Designing a nanobody against phage regulatory protein CII

How can a binder suit a surface that mixes water-avoiding side chains with charged ones? This mostly helical site on phage regulatory protein CII (CP76), from an unclassified Rhizobium, poses that problem: burying nonpolar groups pays, while burying an unpaired charge costs. Every structure and binding effect described here is a computational prediction, not a measurement.

Target sequence: MRLKSDHLRGISAEEVRTIKKATEAAYRLAGGVSVVTTRTRASISQLSKYASTNAENDETLIPLDIAVEVDRAAGSPIILTAYGEILGFQLVAAAPAEELEGAVTEADAHMIARKAMGLAEEIFSALEDNVIDALEKRTIIDKCHRLKRLVRDMVKRLGGA

Starting nanobody: EVQLVESGGGLVQPGGSLRLSCAASGRSSDIEVMAWYRQAPGKGRELVAGIILSFFKTYADSVKGRFTISRDNAKNTLYLQMNSLRPEDTAVYYCAATLKVTKETDFGNPNGWDYWGQGTLVTVSS

The predicted pose of the binder on its target:
Amino acid sequence: MRLKSDHLRGISAEEVRTIKKATEAAYRLAGGVSVVTTRTRASISQLSKYASTNAENDETLIPLDIAVEVDRAAGSPIILTAYGEILGFQLVAAAPAEELEGAVTEADAHMIARKAMGLAEEIFSALEDNVIDALEKRTIIDKCHRLKRLVRDMVKRLGGA
Amino acid sequence: EVQLVESGGGLVQPGGSLRLSCAASGRSSDIEVMAWYRQAPGKGRELVAGIILSFFKTYADSVKGRFTISRDNAKNTLYLQMNSLRPEDTAVYYCAATLKVTKETDFGNPNGWDYWGQGTLVTVSS
């Protein structure tokens, strides 16, 4: 028969597991708990418990404010999408309005930081033997182009040419 | 240790529908990230749709509103429901998978996937 915990809570064990898996995935997208702890009020220990599927933590879920901060750092609303799936709703991105030209958000800053860090890591890796081969050159150039488009788009939104 | 096998491709008229399947076997229960890619003749592989876990979905702009990605929890099978098909959707469709989400996870990078299927041909033609 059904487990007692299903009768005592309005959220199933499977649904709790879905939230915790989404939380852990969001941490990794954001760069790991060491990055997340610098962007939220939560300690590494607290963050670990929010994502833990151990039975002792099944009532310890990520607070809503921290979930927003983590999704922002990850650059995608993966935790909040899990809540929507559980409730039978779909998150739809707000349409950018023309009057938002010039608007800059925390998500923009996180995306720029992620792309810039990825480019820097690629350059450091390529320079380990002081020789950049043809494949490494192409990879670095591709990352430069992606970052360049992001920066150009931001300048346009801020009203520049 | 993961094998991906696509099926469901074929010839269909414009406006028609097809449903692609990708059966995952081996250590497939550990797969967190899956995607459908496609490759038209003379072009590189491009993202069609991706999914993290079973619910976080992303789509290429060219297929939004027409294609739906989904994943069957019990069968470790990825699906792509393709509606309102157009001749430009003609391509070989590939299933891709990676075991874990990481900070390098990027649906736009065809070089970032651990496993690929063999592909299934979709032809949209009058």

Numbering runs sequentially along each chain rather than following an antibody scheme. All substitutions are in the binder, and each round is compared with the parent sequence, the best design so far.

Round 1. Problem: Do K103E and N111G in the CDR3 loop undermine what the parent sequence does well? Solution: No, they improve predicted binding and are kept. E103 retains the backbone hydrogen bond to target R28 and adds a salt bridge to target R114, while G111 grazes target D142. The charge reversal plausibly helps, though neither substitution is tested alone.

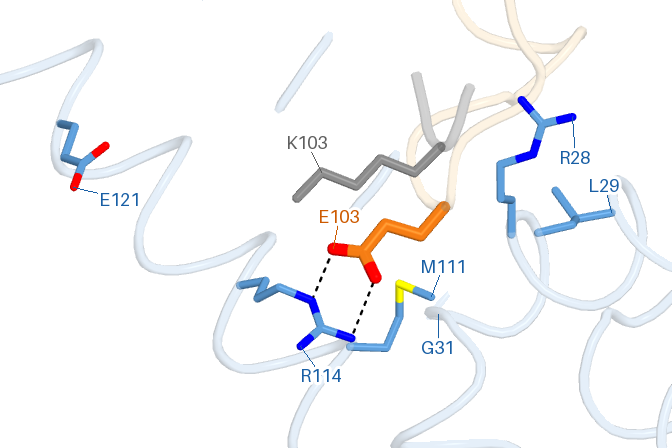
K103E near target R28, G31 and R114, with the old side chain gray, the new one orange and target residues blue. The close-ups each come from a single predicted structure, whose polar contacts are dashed; only those that persist from model to model count as bonds in the text.

Round 2. Problem: Characterise the effect of E32I with L53I. Solution: Very unfavourable: predicted binding suffers badly. In the parent sequence, E32 pairs with target R28 and L53 rests against target K21. The variant has no reliable placement, perhaps partly because isoleucine cannot form the salt bridge.

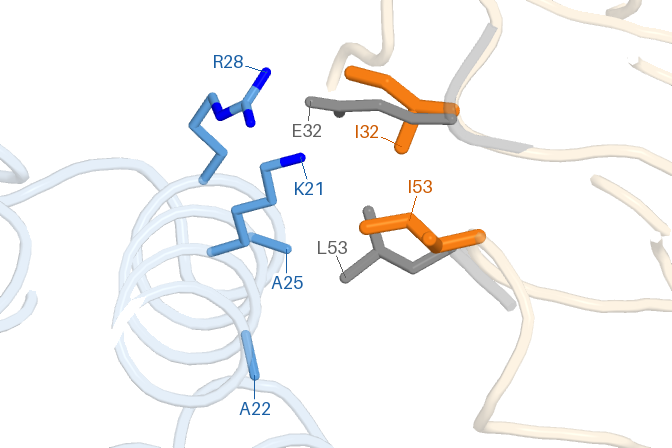
E32I and L53I overlaid on the parent pose, near target K21 and R28.

Round 3. Problem: E103Y with D106E would impair recognition. True or false? Solution: True, modelled recognition is impaired. Y103 keeps the backbone bond but loses the salt bridge to target R114, and the binder shifts. E106 loses D106's pairing with target R149, suggesting that charge alone is insufficient there.

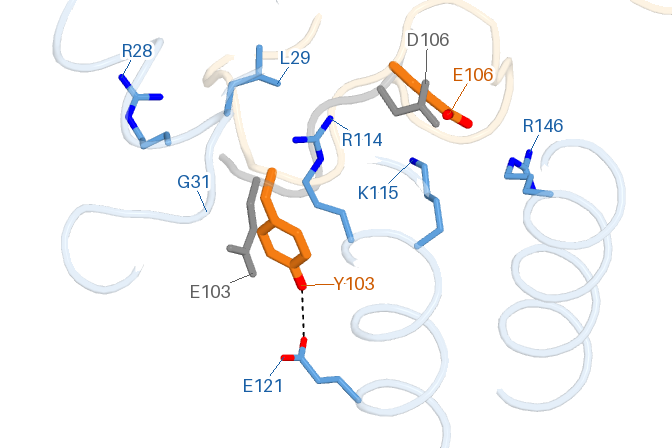
E103Y and D106E with target R28, R114 and R146.

Round 4. Problem: Are F56M and D106W likely to make the binder stickier? Solution: No, it is predicted to be less sticky. F56 lies against target S76, P77, I78 and T81; methionine misses S76. Tryptophan gives up the pairing with target R149, the binder moves, and E103 loses its backbone bond to target R28.

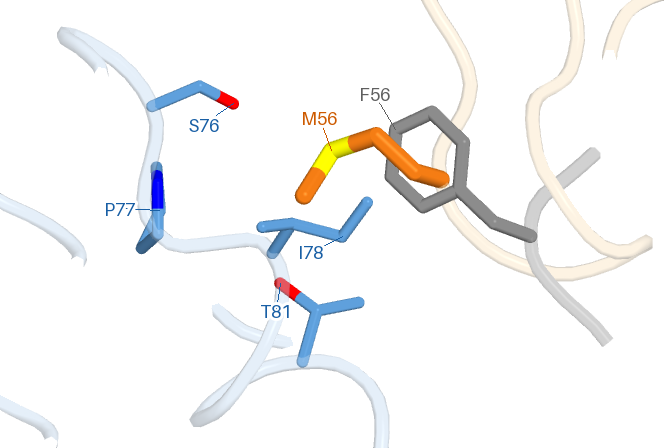
F56M beside target S76, P77, I78 and T81.

Round 5. Problem: Is the F56W, V101T version a better binder than the parent sequence? Solution: No, it is predicted to be far poorer. V101 normally nestles against target A25 and L29, but the variant finds no convincing fit. A hydroxyl on that nonpolar patch, or the larger ring at 56, may be responsible.

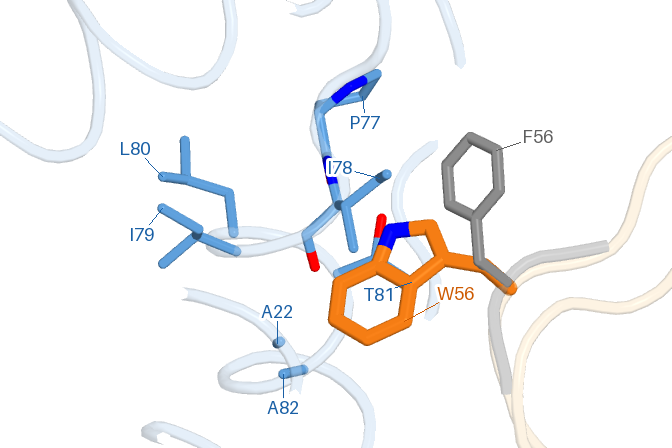
F56W overlaid on the parent pose, near target P77, I78 and T81.

Round 6. Problem: Is F55M with D106A worth making? Solution: Probably not; binding is predicted to fall. M55 loses the ring's contacts with target A22, I78 and T81, alanine cannot pair with target R149, and the binder shifts. A flexible chain may cover this patch less well than a ring.

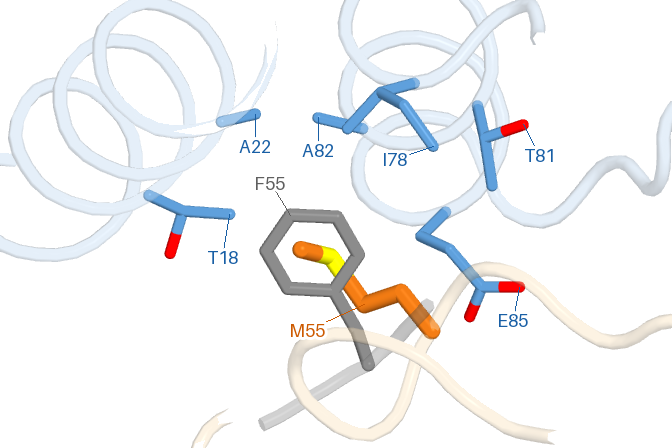
F55M among target T18, A22, I78, T81, A82 and E85.

Round 7. Problem: Do L53Y and T105H undermine the parent sequence? Solution: Yes, predicted binding drops sharply. L53 meets target K21 and T105 brushes target L29. Bulkier rings may not fit there, but the variant's placement is too uncertain to tell.

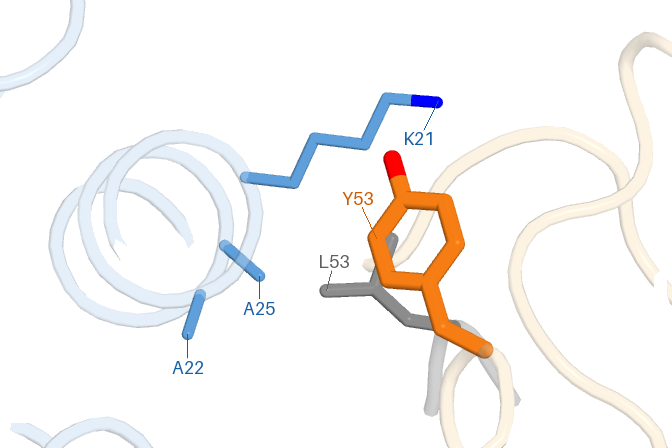
L53Y near target K21, A22 and A25.

Round 8. Problem: Characterise the effect of D106W with G108W. Solution: Strongly unfavourable for computed binding. D106 pairs with target R149, which G108 also skims. Tryptophans remove the charge and probably crowd the loop, and no dependable pose emerges.

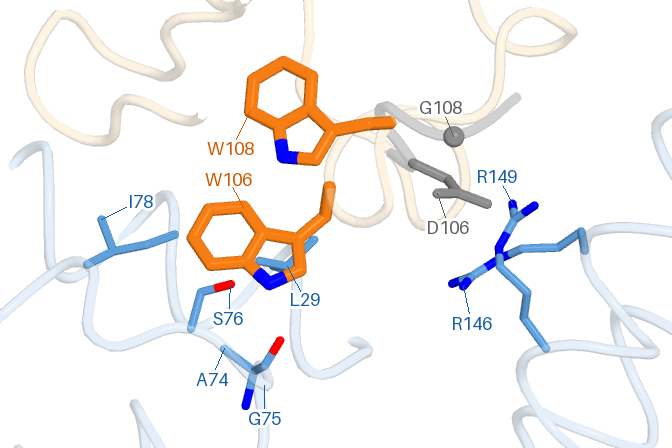
D106W and G108W overlaid on the parent pose, near target I78, R146 and R149.

Round 9. Problem: F55V with F56N would impair recognition. True or false? Solution: True, recognition is predicted to weaken. V55 loses target T18, A22 and I78. N56 gains a hydrogen bond to target S76 but leaves P77 and T81, so the new bond apparently cannot repay the lost packing.

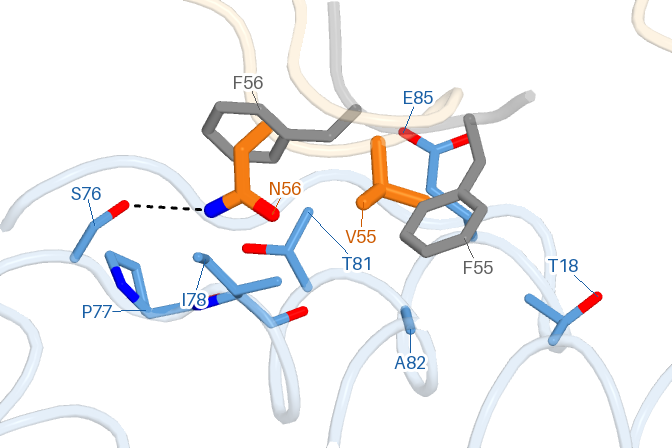
F55V and F56N with target T18, S76, I78 and T81.

Round 10. Problem: Are L53T and F56S likely to make the binder stickier? Solution: No, it is expected to be much less sticky. The variant cannot be placed reliably. Small polar side chains probably fail to replace leucine against target K21 and phenylalanine around target I78.

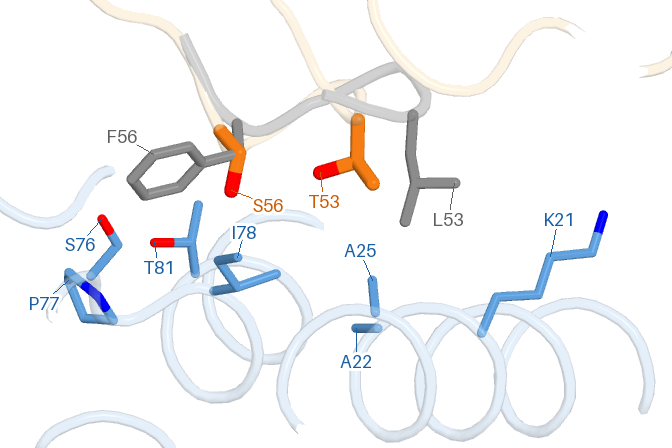
L53T and F56S overlaid on the parent pose, near target K21, P77 and I78.

Round 11. Problem: Is the E104G, G112S version a better binder? Solution: Yes, it is predicted to be better and becomes the parent sequence. E104 only grazes target K115, whereas G104 lies near target D142, H145 and R146. S112 gains contact with target H145. Nearby, T102 hydrogen-bonds to target D142 and E103 pairs with target K143. Glycine's flexibility may let the loop settle, though serine could share the credit.

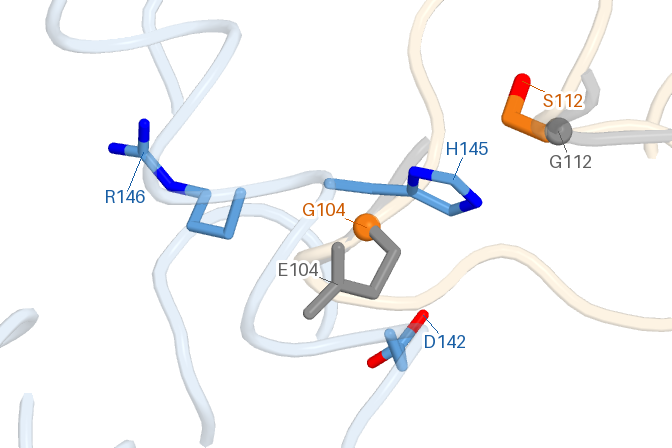
E104G and G112S near target D142, H145 and R146, with the old binder overlaid on the new pose.

Round 12. Problem: Is F56V with V101K worth making? Solution: Probably not; binding is predicted to fall steeply. No credible pose is found. Valine offers less surface than F56 around target I78, and lysine would bring charge to nonpolar target A25 and L29; either could be costly.

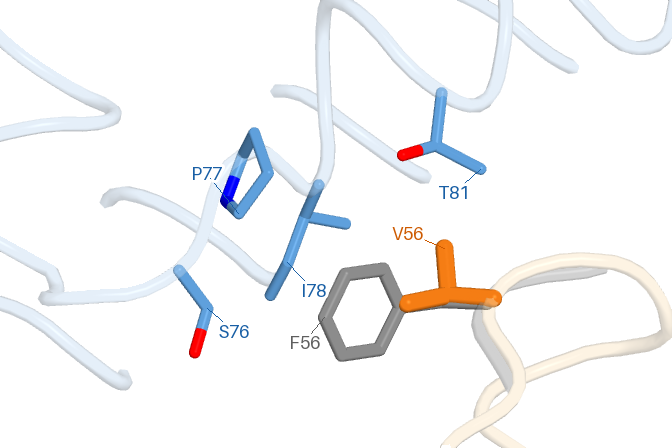
F56V overlaid on the parent pose, beside target S76, P77, I78 and T81.

Round 13. Problem: Do K57R and W113F undermine the parent sequence? Solution: No, they build on it, improving predicted binding, and both carry forward. K57 has no lasting contact, whereas R57 forms a salt bridge with target E85, perhaps through arginine's longer reach. Neither residue at 113 steadily touches the target, so contacts cannot explain any contribution there.

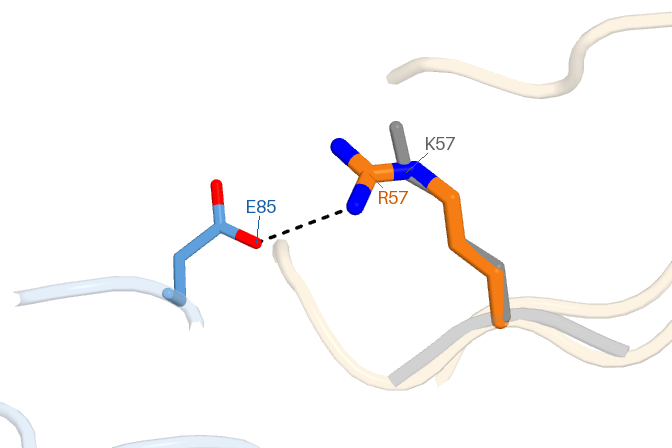
K57R beside target E85.

Round 14. Problem: Characterise the effect of F56Y with G104D. Solution: Unfavourable: modelled binding suffers. Y56 keeps the ring's packing and adds a hydrogen bond to target S76. However, T102 loses target D142 and E103 loses target K143, suggesting that aspartate at 104 disturbs the loop.

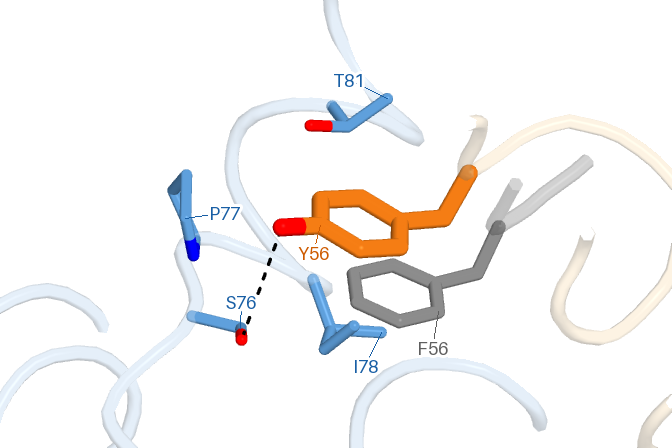
F56Y beside target S76, P77, I78 and T81.

Round 15. Problem: G104F with S112K would impair recognition. True or false? Solution: True, and the predicted loss is large. F104 settles against target L29, S76 and I78, K112 loses target H145, and the binder shifts. The new packing apparently cannot offset losing the hydrogen bonds of binder T102 and E103.

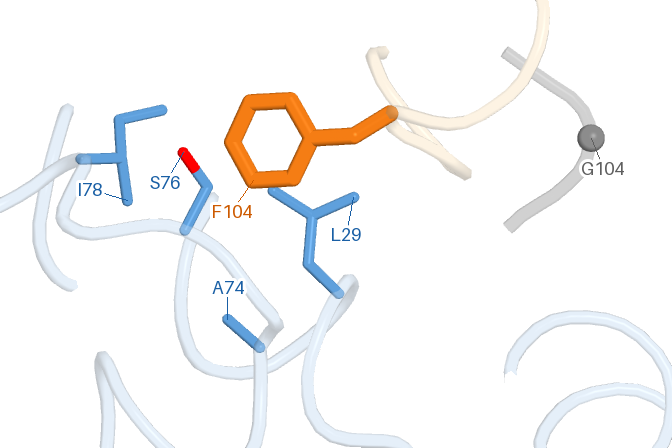
G104F near target L29, S76 and I78, with the old binder overlaid on the new pose.

Round 16. Problem: Are F55Q and T102F likely to make the binder stickier? Solution: No, it is predicted to be far less sticky. Glutamine replaces the ring lying against target I78 and A82, while F102 lacks a hydroxyl to offer target D142. Either may explain why no trustworthy pose appears.

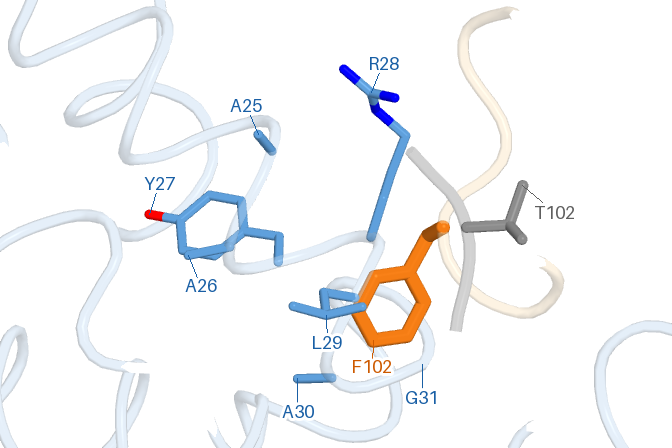
T102F overlaid on the parent pose, near target A25, R28 and L29.

Round 17. Problem: Is the T102K, T105E version a better binder? Solution: No, it is computed to be much poorer. K102 loses the hydrogen bond to target D142, while E105, like threonine, only brushes target L29. Losses extend to F55 against target I78, V101 against target A25 and E103's backbone bond to target R28.

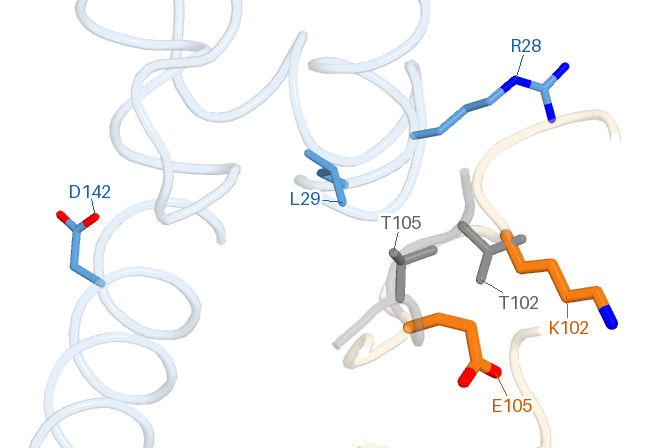
T102K and T105E with target R28, L29 and D142.

The best design comes from round 13 and carries K57R, K103E, E104G, N111G, G112S and W113F. It is predicted to bind far better than the start, with moderate confidence in its modelled interface.

Final sequence: EVQLVESGGGLVQPGGSLRLSCAASGRSSDIEVMAWYRQAPGKGRELVAGIILSFFRTYADSVKGRFTISRDNAKNTLYLQMNSLRPEDTAVYYCAATLKVTEGTDFGNPGSFDYWGQGTLVTVSS

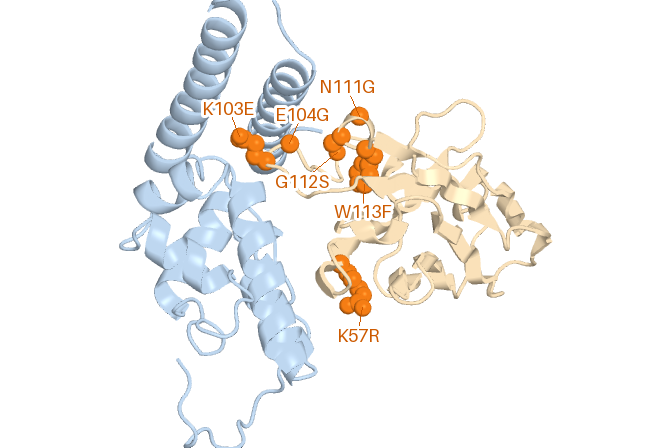
The final complex, with the target pale blue, the binder pale orange and side chains that differ from the start as orange spheres.

What does this target want? The predictions favour nonpolar packing bordered by matched charges, although paired substitutions leave individual contributions uncertain. Binder F55 and F56 supply aromatic rings around target I78 and T81, V101 supplies a compact nonpolar group against target A25 and L29, and L53 rests on target K21.

Acidic binder residues suit the basic surroundings. In the final model, E32 pairs with target R28, E103 with target K115 and K143, D106 with target R152, and D114 with target R138. Binder R57 complements the acidic target E85. The predictions also favour glycine at binder position 104 and small hydroxyl-bearing residues at 102 and 112, facing target D142 and H145. They argue against trading the rings for smaller or polar groups, making 101 polar, replacing the aspartate at 106, or adding bulk to the target-facing part of CDR3.